Mutations in a minibinder designed against an HPt domain-containing protein

The target is an HPt domain-containing protein from unclassified Bacteroidota.

Target sequence: MIQRDYLMRQVQSLIQALQEVLDLHRQGQADAALHAVHRALGTLDENAPGALRERPLREVLAFCQRGEAFQPELATAVADLLKVEGDVLAGQDRGAEARKSYARALLLRRRATAEGAPRSLDAAEETATLEARLSGDALARIKRVAEEAA

Starting binder sequence: MSLKDILSGPEAEYLIKLLAENAKSGGYILFALELKETDPELYKETAKYINENFDELKRLVEEYKKSR

Structure prediction before any mutation:
């Protein structure tokens, strides 16, 4: 069946989108960068009515499931986009929305680690960066949700 | 047995080079996914190995980068 080929193409698409979003962000084109994030994530779930940062934490985990299994590599690509989305939002003085993006990025990275995926060399630094941007209450909730499925 | 004892072959050199060249890029993500899809048992073994030896492997990769 072609489900495995589709996952690889989805991940490739997100990695390409991340480069586009980073370029737009560096150019100061915040609205275009946010649009690119929403467009990239929206193509993976055509029925999603709003931004992924606005969905309940468990739905964000489900967004990264394929064939009943959580996909750590997909989740990492999504987390990278959500982190840059947060940076763009923070630059627009939209801190509350930025924290929603950061929380969901951290959730996905912690779940990927709990699943035993191979750690990228920058994983500890990326996780620490996200943790520094969130409250202790948010961190505790994220840790609980990420670990319940493991 | 140290990580150097385990990683002292052509396979080890390939892994170090791959990690050094893909440490922060989408290449690492795509490599991991391709391995998982083509050889799930090797993926599991490789992930365990990397995670259990993370600090030493990171050090070896940094040494490789300096020698380039």
């Amino acid at each position: 069946m072609i489900q495995r080929d589709y996952l690889m193409r989805q991940v490739q698409s997100l990695i390409q989108a991340l480069q586009e979003v980073l370029d737009l962000h560096r150019q100061g084109q915040a609205d275009a960068a946010l649009h690119a994030v929403h467009r990239a994530l929206g193509t993976l779930d055509e029925n999603a009515p709003g931004a992924l940062r606005e969905r309940p934490l468990r739905e964000v985990l489900a967004f990264c499931q394929r064939g009943e299994a959580f996909q750590p590599e997909l989740a990492t690509a999504v987390a990278d986009l959500l982190k840059v989305e947060g940076d763009v939002l923070a630059g627009q003085d939209r801190g509350a929305e930025a924290r929603k993006s950061y929380a969901r990025a951290l959730l996905l990275r912690r779940r990927a680690t709990a699943e035993g995926a191979p750690r990228s060399l920058d994983a500890a630094e990326e996780t620490a960066t996200l943790e520094a941007r969130l409250s202790g209450d948010a961190l505790a909730r994220i840790k609980r949700v990420a670990e319940e499925a493991a | 047995m140290s990580l150097k004892d385990i990683l002292s072959g052509p396979e080890a050199e390939y892994l170090i080079k791959l990690l050094a060249e893909n440490a922060k890029s989408g290449g690492y993500i795509l490599f991991a996914l391709e391995l998982k899809e083509t050889d799930p048992e090797l993926y599991k073994e490789t992930a365990k190995y990397i995670n259990e030896n993370f600090d030493e492997l990171k050090r070896l990769v940094e040494e490789y980068k300096k020698s380039r």

All structures and binding effects described here come from computation, not from measurement.

The first step, Y28L+I29V+K58N, is predicted to diminish binding relative to the starting design. In the binder's second helix, Tyr28 packs against the target's Pro118–Ser120 loop and hydrogen bonds to its backbone, whereas leucine has no hydroxyl and touches only Ser120. Shortening binder Ile29 to valine gives up target Ile15, while position 58 in the third helix stays marginal. Reduced packing is a plausible cause, and the starting design remains the current lead.

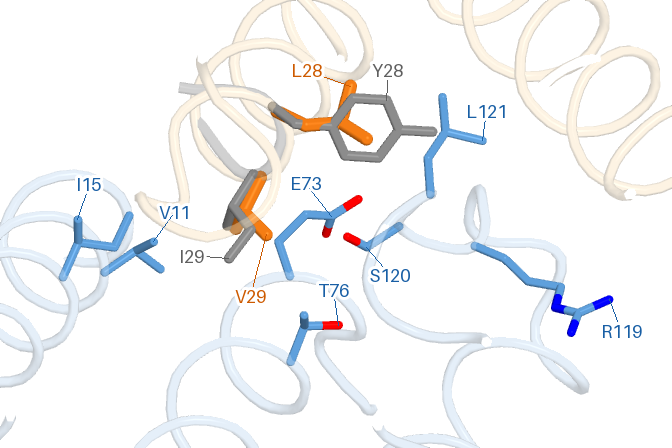
I29V and Y28L near target Ile15, Glu73, Thr76 and Arg119–Leu121, with old side chains gray, new ones orange and target residues blue. Throughout, dashed lines are the polar contacts of just the one model drawn; the description keeps to bonds found in a majority of the models.

A32S leaves predicted binding essentially unchanged. Binder Ala32, in the second helix, only grazes target Glu73 and Pro118, while serine packs against Glu73 and hydrogen bonds to it. The new bond may merely repay the cost of taking a hydroxyl out of water. Alanine is kept.

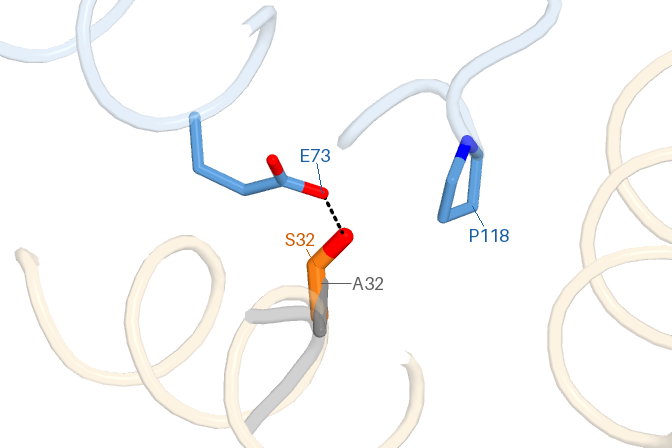
A32S beside target Glu73 and Pro118.

With E34V+Y43R+K58V, the modelled interface deteriorates. The variant has no reliable placement on the target, so only its old contacts can be read. Binder Glu34 and Lys58 are peripheral, but Tyr43 in the third helix hydrogen bonds to target Glu73 and rests on Pro118. Losing that ring is the likeliest explanation, and the set is dropped.

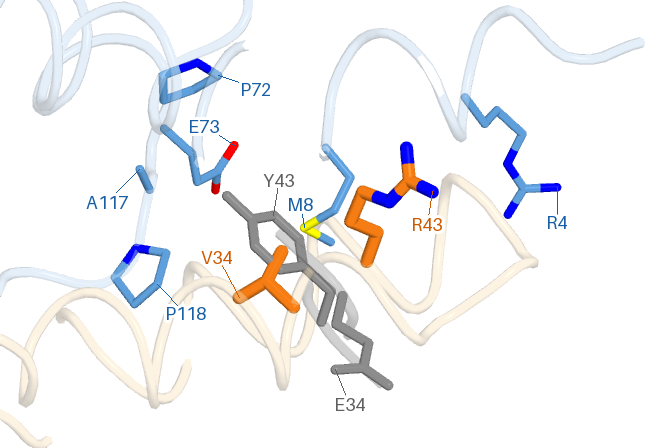
Y43R and E34V near target Met8, Glu73 and Pro118, with the binders superimposed.

The next step, L33Q+Y43R, is expected to hurt, and again no dependable binding arrangement emerges. Binder Leu33, in the second helix, lies against target Leu7, Met8, Val11 and Glu73, a largely nonpolar patch that should suit glutamine poorly. Arginine at binder position 43 might seem a natural partner for target Glu73, but neither variant carrying it supports that idea. Both original residues stay.

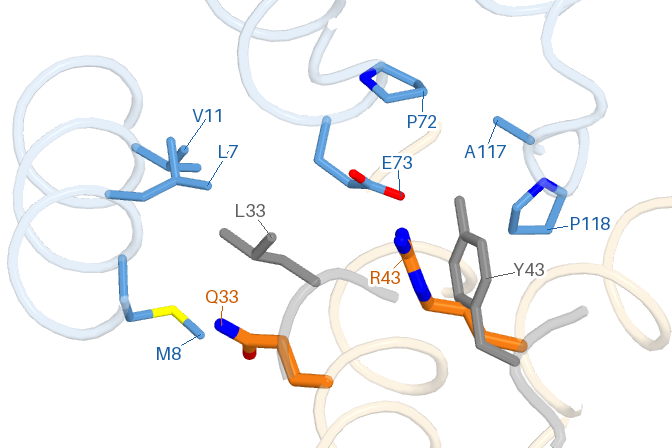
L33Q and Y43R near target Leu7, Met8, Val11, Glu73 and Pro118, with the binders superimposed.

Y14R+F54M is predicted to boost binding greatly. Position 14, in the binder's first helix, has no lasting target contact before or after, and Met54 in the third helix covers target Arg119, Ser120 and Leu121 just as phenylalanine does. The differences lie elsewhere: binder Lys24 gains salt bridges to target Asp122 and Glu126, binder Tyr28 trades a bond to the Arg119 backbone for one to that of Ser120, and binder Lys36 releases target Gln71. Flexible methionine may let the binder settle differently, though neither mutation is tested alone. This variant becomes the current lead.

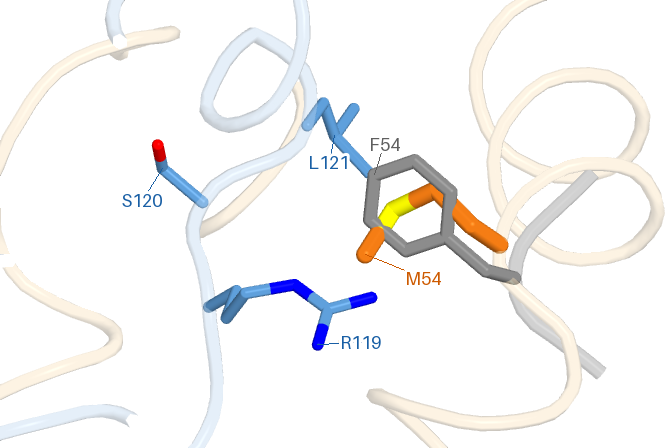
F54M against target Arg119, Ser120 and Leu121, with the binders superimposed.

K24R+N51L is expected to reduce affinity. In the loop before the binder's second helix, Arg24 keeps the salt bridge to target Glu126 but loses Asp122, and packs on Asp80 instead of Leu18. In the third helix, Asn51 hydrogen bonds to the backbone of target Ala117 and Arg119, which a leucine side chain cannot do. Either loss of polar pairing could be responsible, and neither mutation is retained.

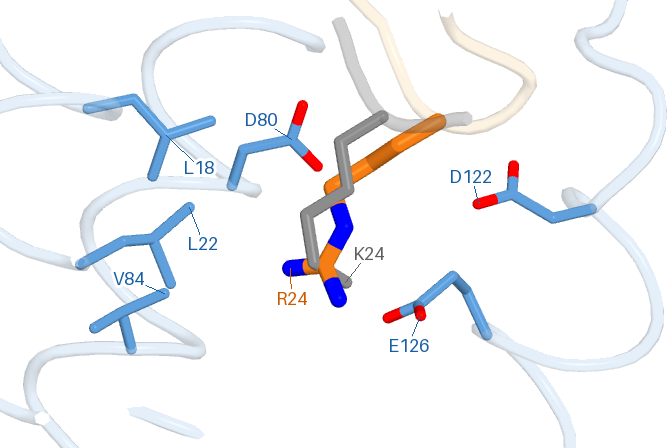
K24R among target Leu18, Asp80, Asp122 and Glu126.

For S25I+G26L+N51Q, the modelled interface deteriorates sharply, leaving no trustworthy pose. Binder Ser25, at the start of the second helix, bonds to target Asp80 through both its hydroxyl and its backbone, and isoleucine removes the hydroxyl. Leucine adds bulk where binder Gly26 skims target Ile15, and glutamine lengthens the amide that binder Asn51 presents to the target loop. The effects cannot be separated, and the lead stands.

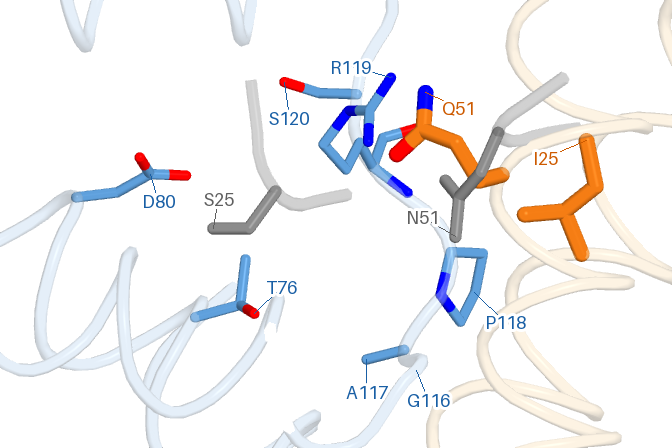
N51Q and S25I near target Thr76, Asp80 and Gly116–Ser120, with the binders superimposed.

The step E34V+M54A+L57K is predicted to diminish binding. Binder position 34 still only brushes target Met8. In the third helix, Lys57 gains packing on target Leu121 and a bond to the Arg119 backbone, but Ala54 is too short to keep methionine's hold on the loop. Binder Leu19 also leaves target Leu121, and binder Lys24 loses target Asp122. These losses appear to outweigh the gains, so the lead is unchanged.

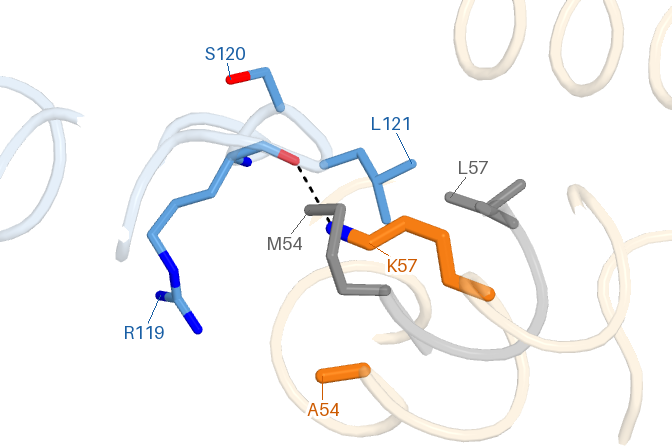
L57K and M54A beside target Arg119, Ser120 and Leu121.

Y28E+K36L is expected to hurt severely, and the variant cannot be placed with confidence. Glutamate puts a charge where the ring of binder Tyr28 covers target Pro118–Ser120, and leucine cannot form the salt bridge between binder Lys36 and target Glu73. The second helix probably loses both nonpolar cover and charge pairing. The pair is discarded.

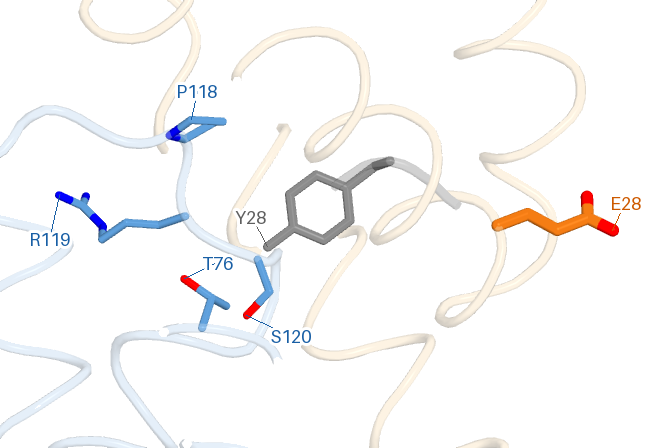
Y28E near target Thr76 and Pro118–Ser120, with the binders superimposed.

On its own, L33E is predicted to diminish binding substantially. Of binder Leu33's partners on the target, Leu7, Met8, Val11 and Glu73, glutamate retains only Met8, and neighbouring binder Leu30 loses target Val11. A carboxylate is presumably costly on a hydrophobic patch with an acidic residue at its edge. This agrees with the earlier glutamine variant, and leucine stays.

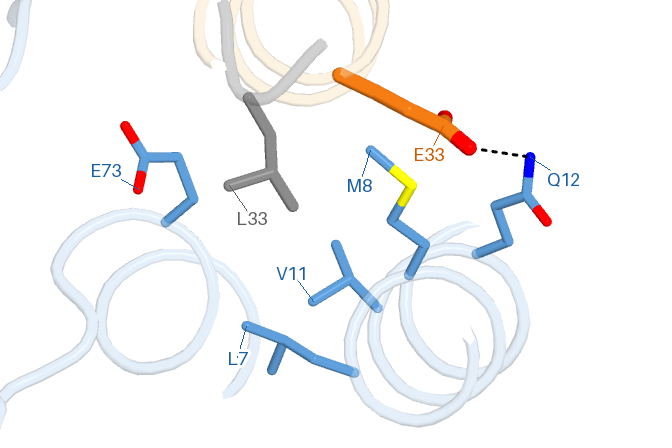
L33E facing target Leu7, Met8, Val11 and Glu73.

The modelled interface deteriorates markedly with L30A+L57P. Binder Leu30, in the second helix, packs on target Val11, Gln12 and Ile15, while alanine makes only glancing contact with Met8 and Ile15. Position 57 remains at the fringe of target Leu121, but proline may distort the binder's third helix, and binder Ile50 does lose target Pro118. Both lost packing and helix strain could contribute, and neither mutation is kept.

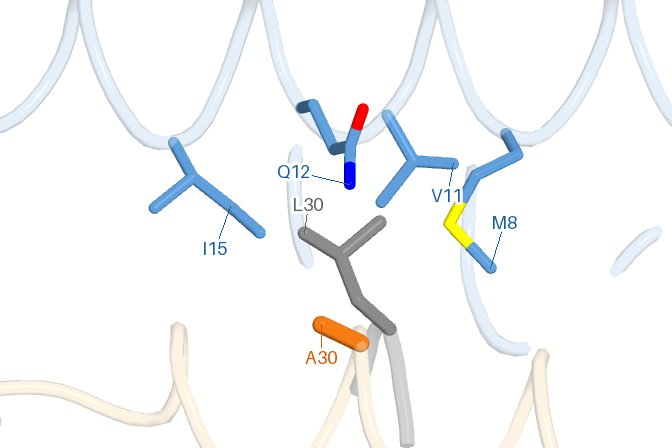
L30A near target Met8, Val11, Gln12 and Ile15.

G26M+L30R+M54F is expected to reduce affinity considerably. Binder Met26 adds packing on target Ile15 and Leu18, but Arg30 hardly reaches the surface that leucine covers. Restored binder Phe54 touches the same loop residues as methionine, yet the salt bridges from binder Lys24 to target Asp122 and Glu126 disappear. That echoes their arrival alongside Met54, though the accompanying mutations prevent a firm link. The lead is retained.

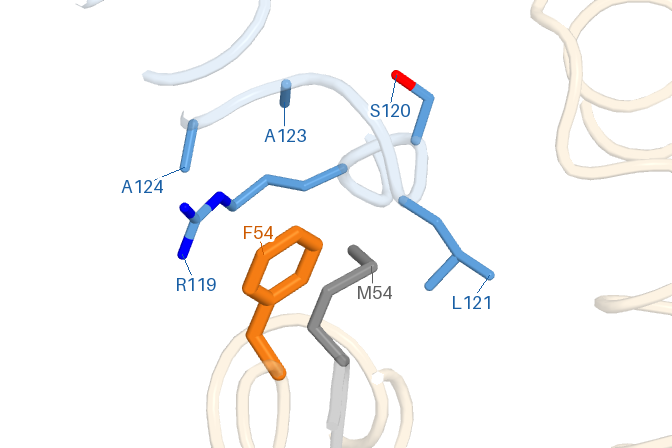
M54F beside target Arg119, Ser120 and Leu121.

A single mutation in the binder's second helix, K36R, is expected to enhance affinity. Lysine offers only a salt bridge to target Glu73. Arginine preserves it, packs against that residue and also hydrogen bonds to target Gln71, probably because its broad guanidinium group can serve both partners at once. Arg36 joins the current lead.

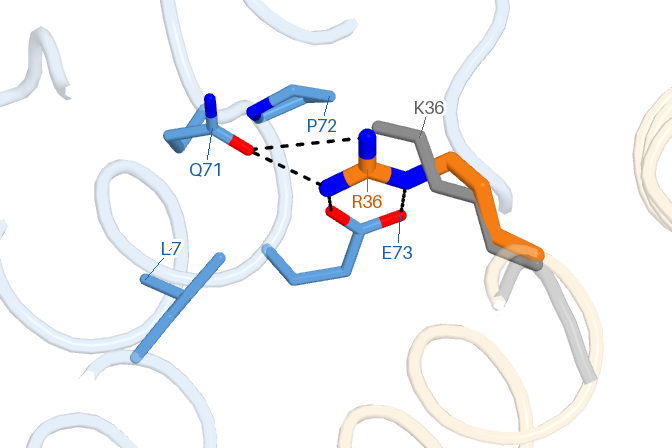
K36R next to target Gln71 and Glu73.

N51W is predicted to diminish binding strongly. Binder Asn51 hydrogen bonds with target Ala117 and Arg119 and packs on Pro118. Tryptophan simply leans on Arg119, and adjacent binder Ile50 loses Pro118. Tested alone, this mutation suggests that a bulky ring is a poor substitute for a compact polar group beside the target loop. It is not adopted.

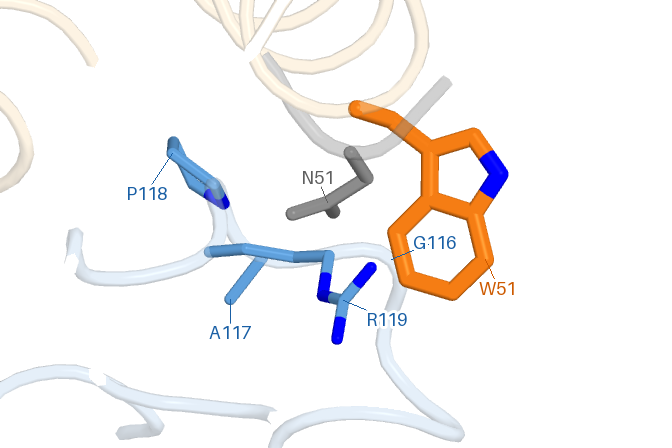
N51W against target Gly116–Arg119.

With Y28V+L30I+N51D, the modelled interface improves. Binder Val28 still packs across target Pro118–Ser120 without tyrosine's hydrogen bonds, Ile30 keeps only target Ile15, and Asp51 exchanges backbone bonds for a salt bridge to target Arg119. Elsewhere, binder Ser25 gains hydrogen bonds to target Arg109 and Ser120 and binder Ile29 reaches target Ala77, although binder Lys24 loses target Asp122. The new polar pairings may outweigh the losses, but no single mutation can be credited. All three pass into the current lead.

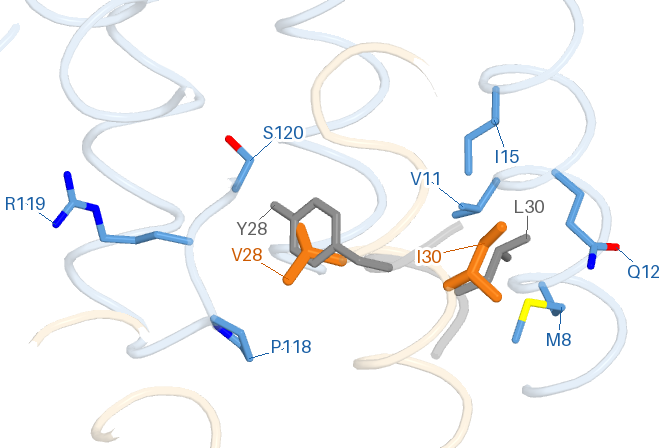
Y28V and L30I near target Val11, Ile15 and Pro118–Ser120.

L19A+E34D+D51N is expected to hurt. Alanine largely gives up the packing of Leu19, in the binder's first helix, on target Leu121, while position 34 stays peripheral. Binder Asn51 recovers its bonds to the backbone of target Ala117 and Arg119 but forfeits the salt bridge. The result is consistent with a preference for aspartate, although trimming Leu19 could equally explain it. The lead stays as it is.

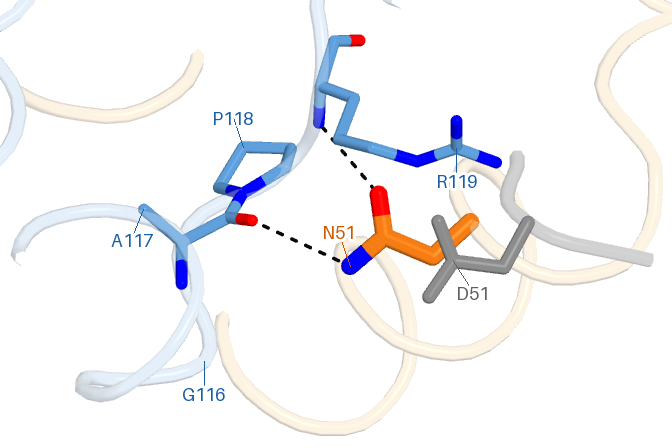
D51N beside target Gly116–Arg119.

The step R36Q is expected to reduce affinity. Binder Gln36 can still hydrogen bond to target Glu73, but the salt bridge, the packing and the bond to target Gln71 are gone. Farther away, binder Asp51 loses its salt bridge to target Arg119. Positive charge and reach both seem to matter at position 36, so arginine remains.

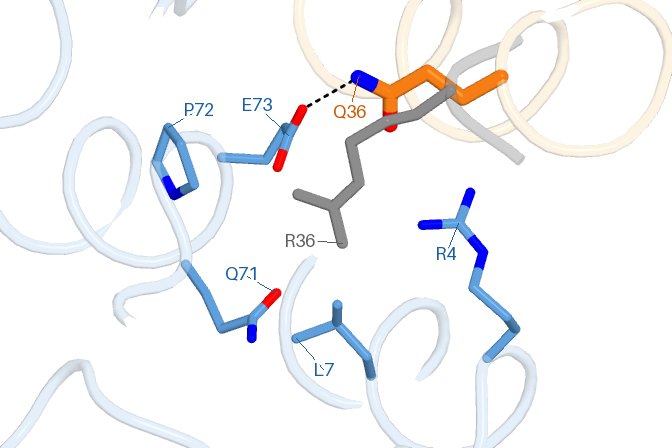
R36Q near target Gln71 and Glu73.

I30V+E34D+R36E is predicted to diminish binding drastically, and no convincing complex is obtained. Valine shortens the binder side chain resting on target Ile15, and aspartate alters a position with little contact. Glutamate at binder position 36 would face target Glu73 with a like charge. That repulsion is the most plausible cause given the other variants there, and the set is dropped.

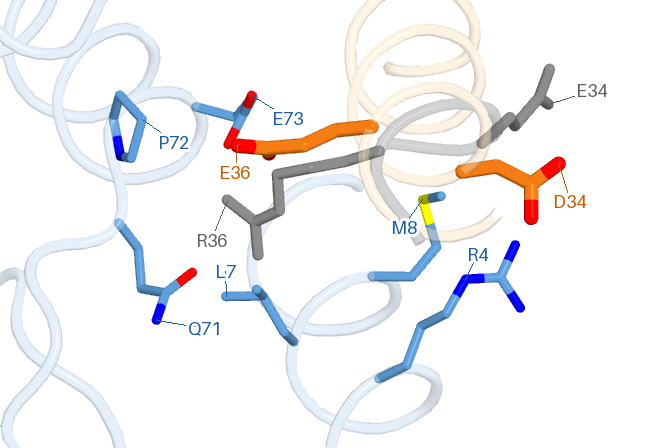
R36E and E34D near target Arg4, Met8, Gln71 and Glu73, with the binders superimposed.

Under A23I+I29V+A32R, the modelled interface deteriorates. Ile23, in a binder loop, adds packing on target Leu18, Gln19 and Leu22, and binder Arg32 gains a salt bridge to target Glu73 and a bond to the Gly116 backbone. However, binder Val29 loses target Ile15 and Ala77, and binder Leu19 leaves target Leu121. Both variants containing I29V fare worse, hinting that isoleucine's extra reach matters, though it is never isolated. The lead is unchanged.

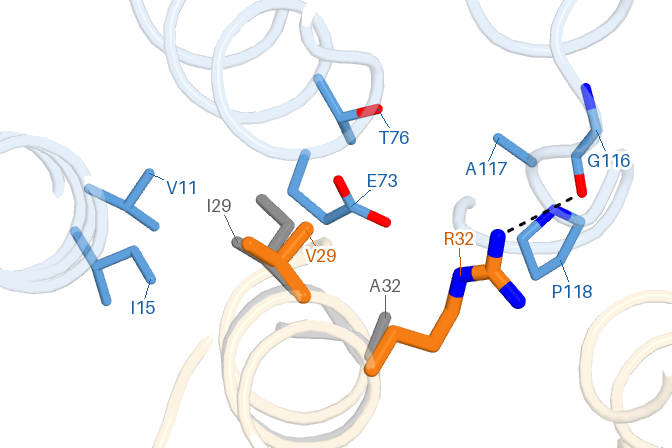
I29V and A32R near target Ile15, Glu73, Thr76, Gly116 and Pro118.

The best design overall carries Y14R+Y28V+L30I+K36R+N51D+F54M. It is predicted to bind far better than the starting design, and its interface is modelled with confidence.

Final binder sequence: MSLKDILSGPEAERLIKLLAENAKSGGVIIFALELRETDPELYKETAKYIDENMDELKRLVEEYKKSR

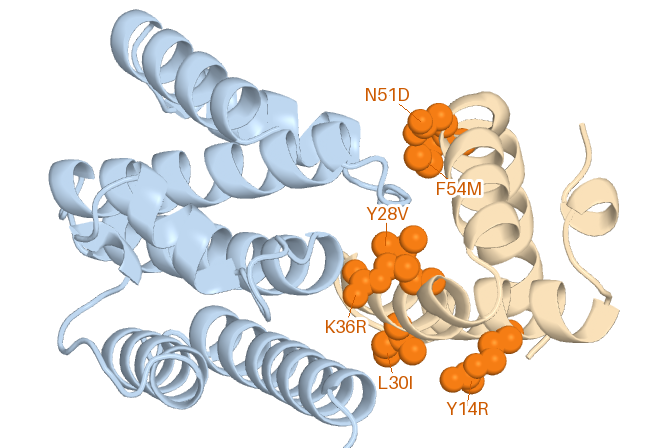
The whole final complex, with the target pale blue, the binder pale orange and side chains that differ from the start as orange spheres.

The predictions favor a binder that lays hydrophobic side chains on the target's helices and flanks them with matched polar groups. Binder Ile29, Ile30 and Leu33 together cover target Met8, Val11, Ile15, Thr76 and Ala77, with the clearest evidence for keeping position 33 nonpolar. Target Glu73 is best met by arginine at binder position 36, which also reaches Gln71, and by Tyr43, which also rests on Pro118. Binder Ser25 supplies a small hydrogen-bonding group for target Asp80, Arg109 and Ser120, and binder Lys24 pairs with target Glu126.

Along the target's Ala117–Leu121 loop, the models favor a compact polar residue at binder position 51, with aspartate facing Arg119 in the best design. They also favor packing from valine or tyrosine at position 28, and nonpolar cover for Leu121 from binder Leu19, Met54, Leu57 and Val61. Several of these preferences rest on combined mutations and remain tentative. The predictions argue against acidic residues near target Glu73, a bulky ring at binder position 51, proline within the third helix, and cutting packing residues back to alanine. New contacts at the margins do not appear to make up for losses at these central positions.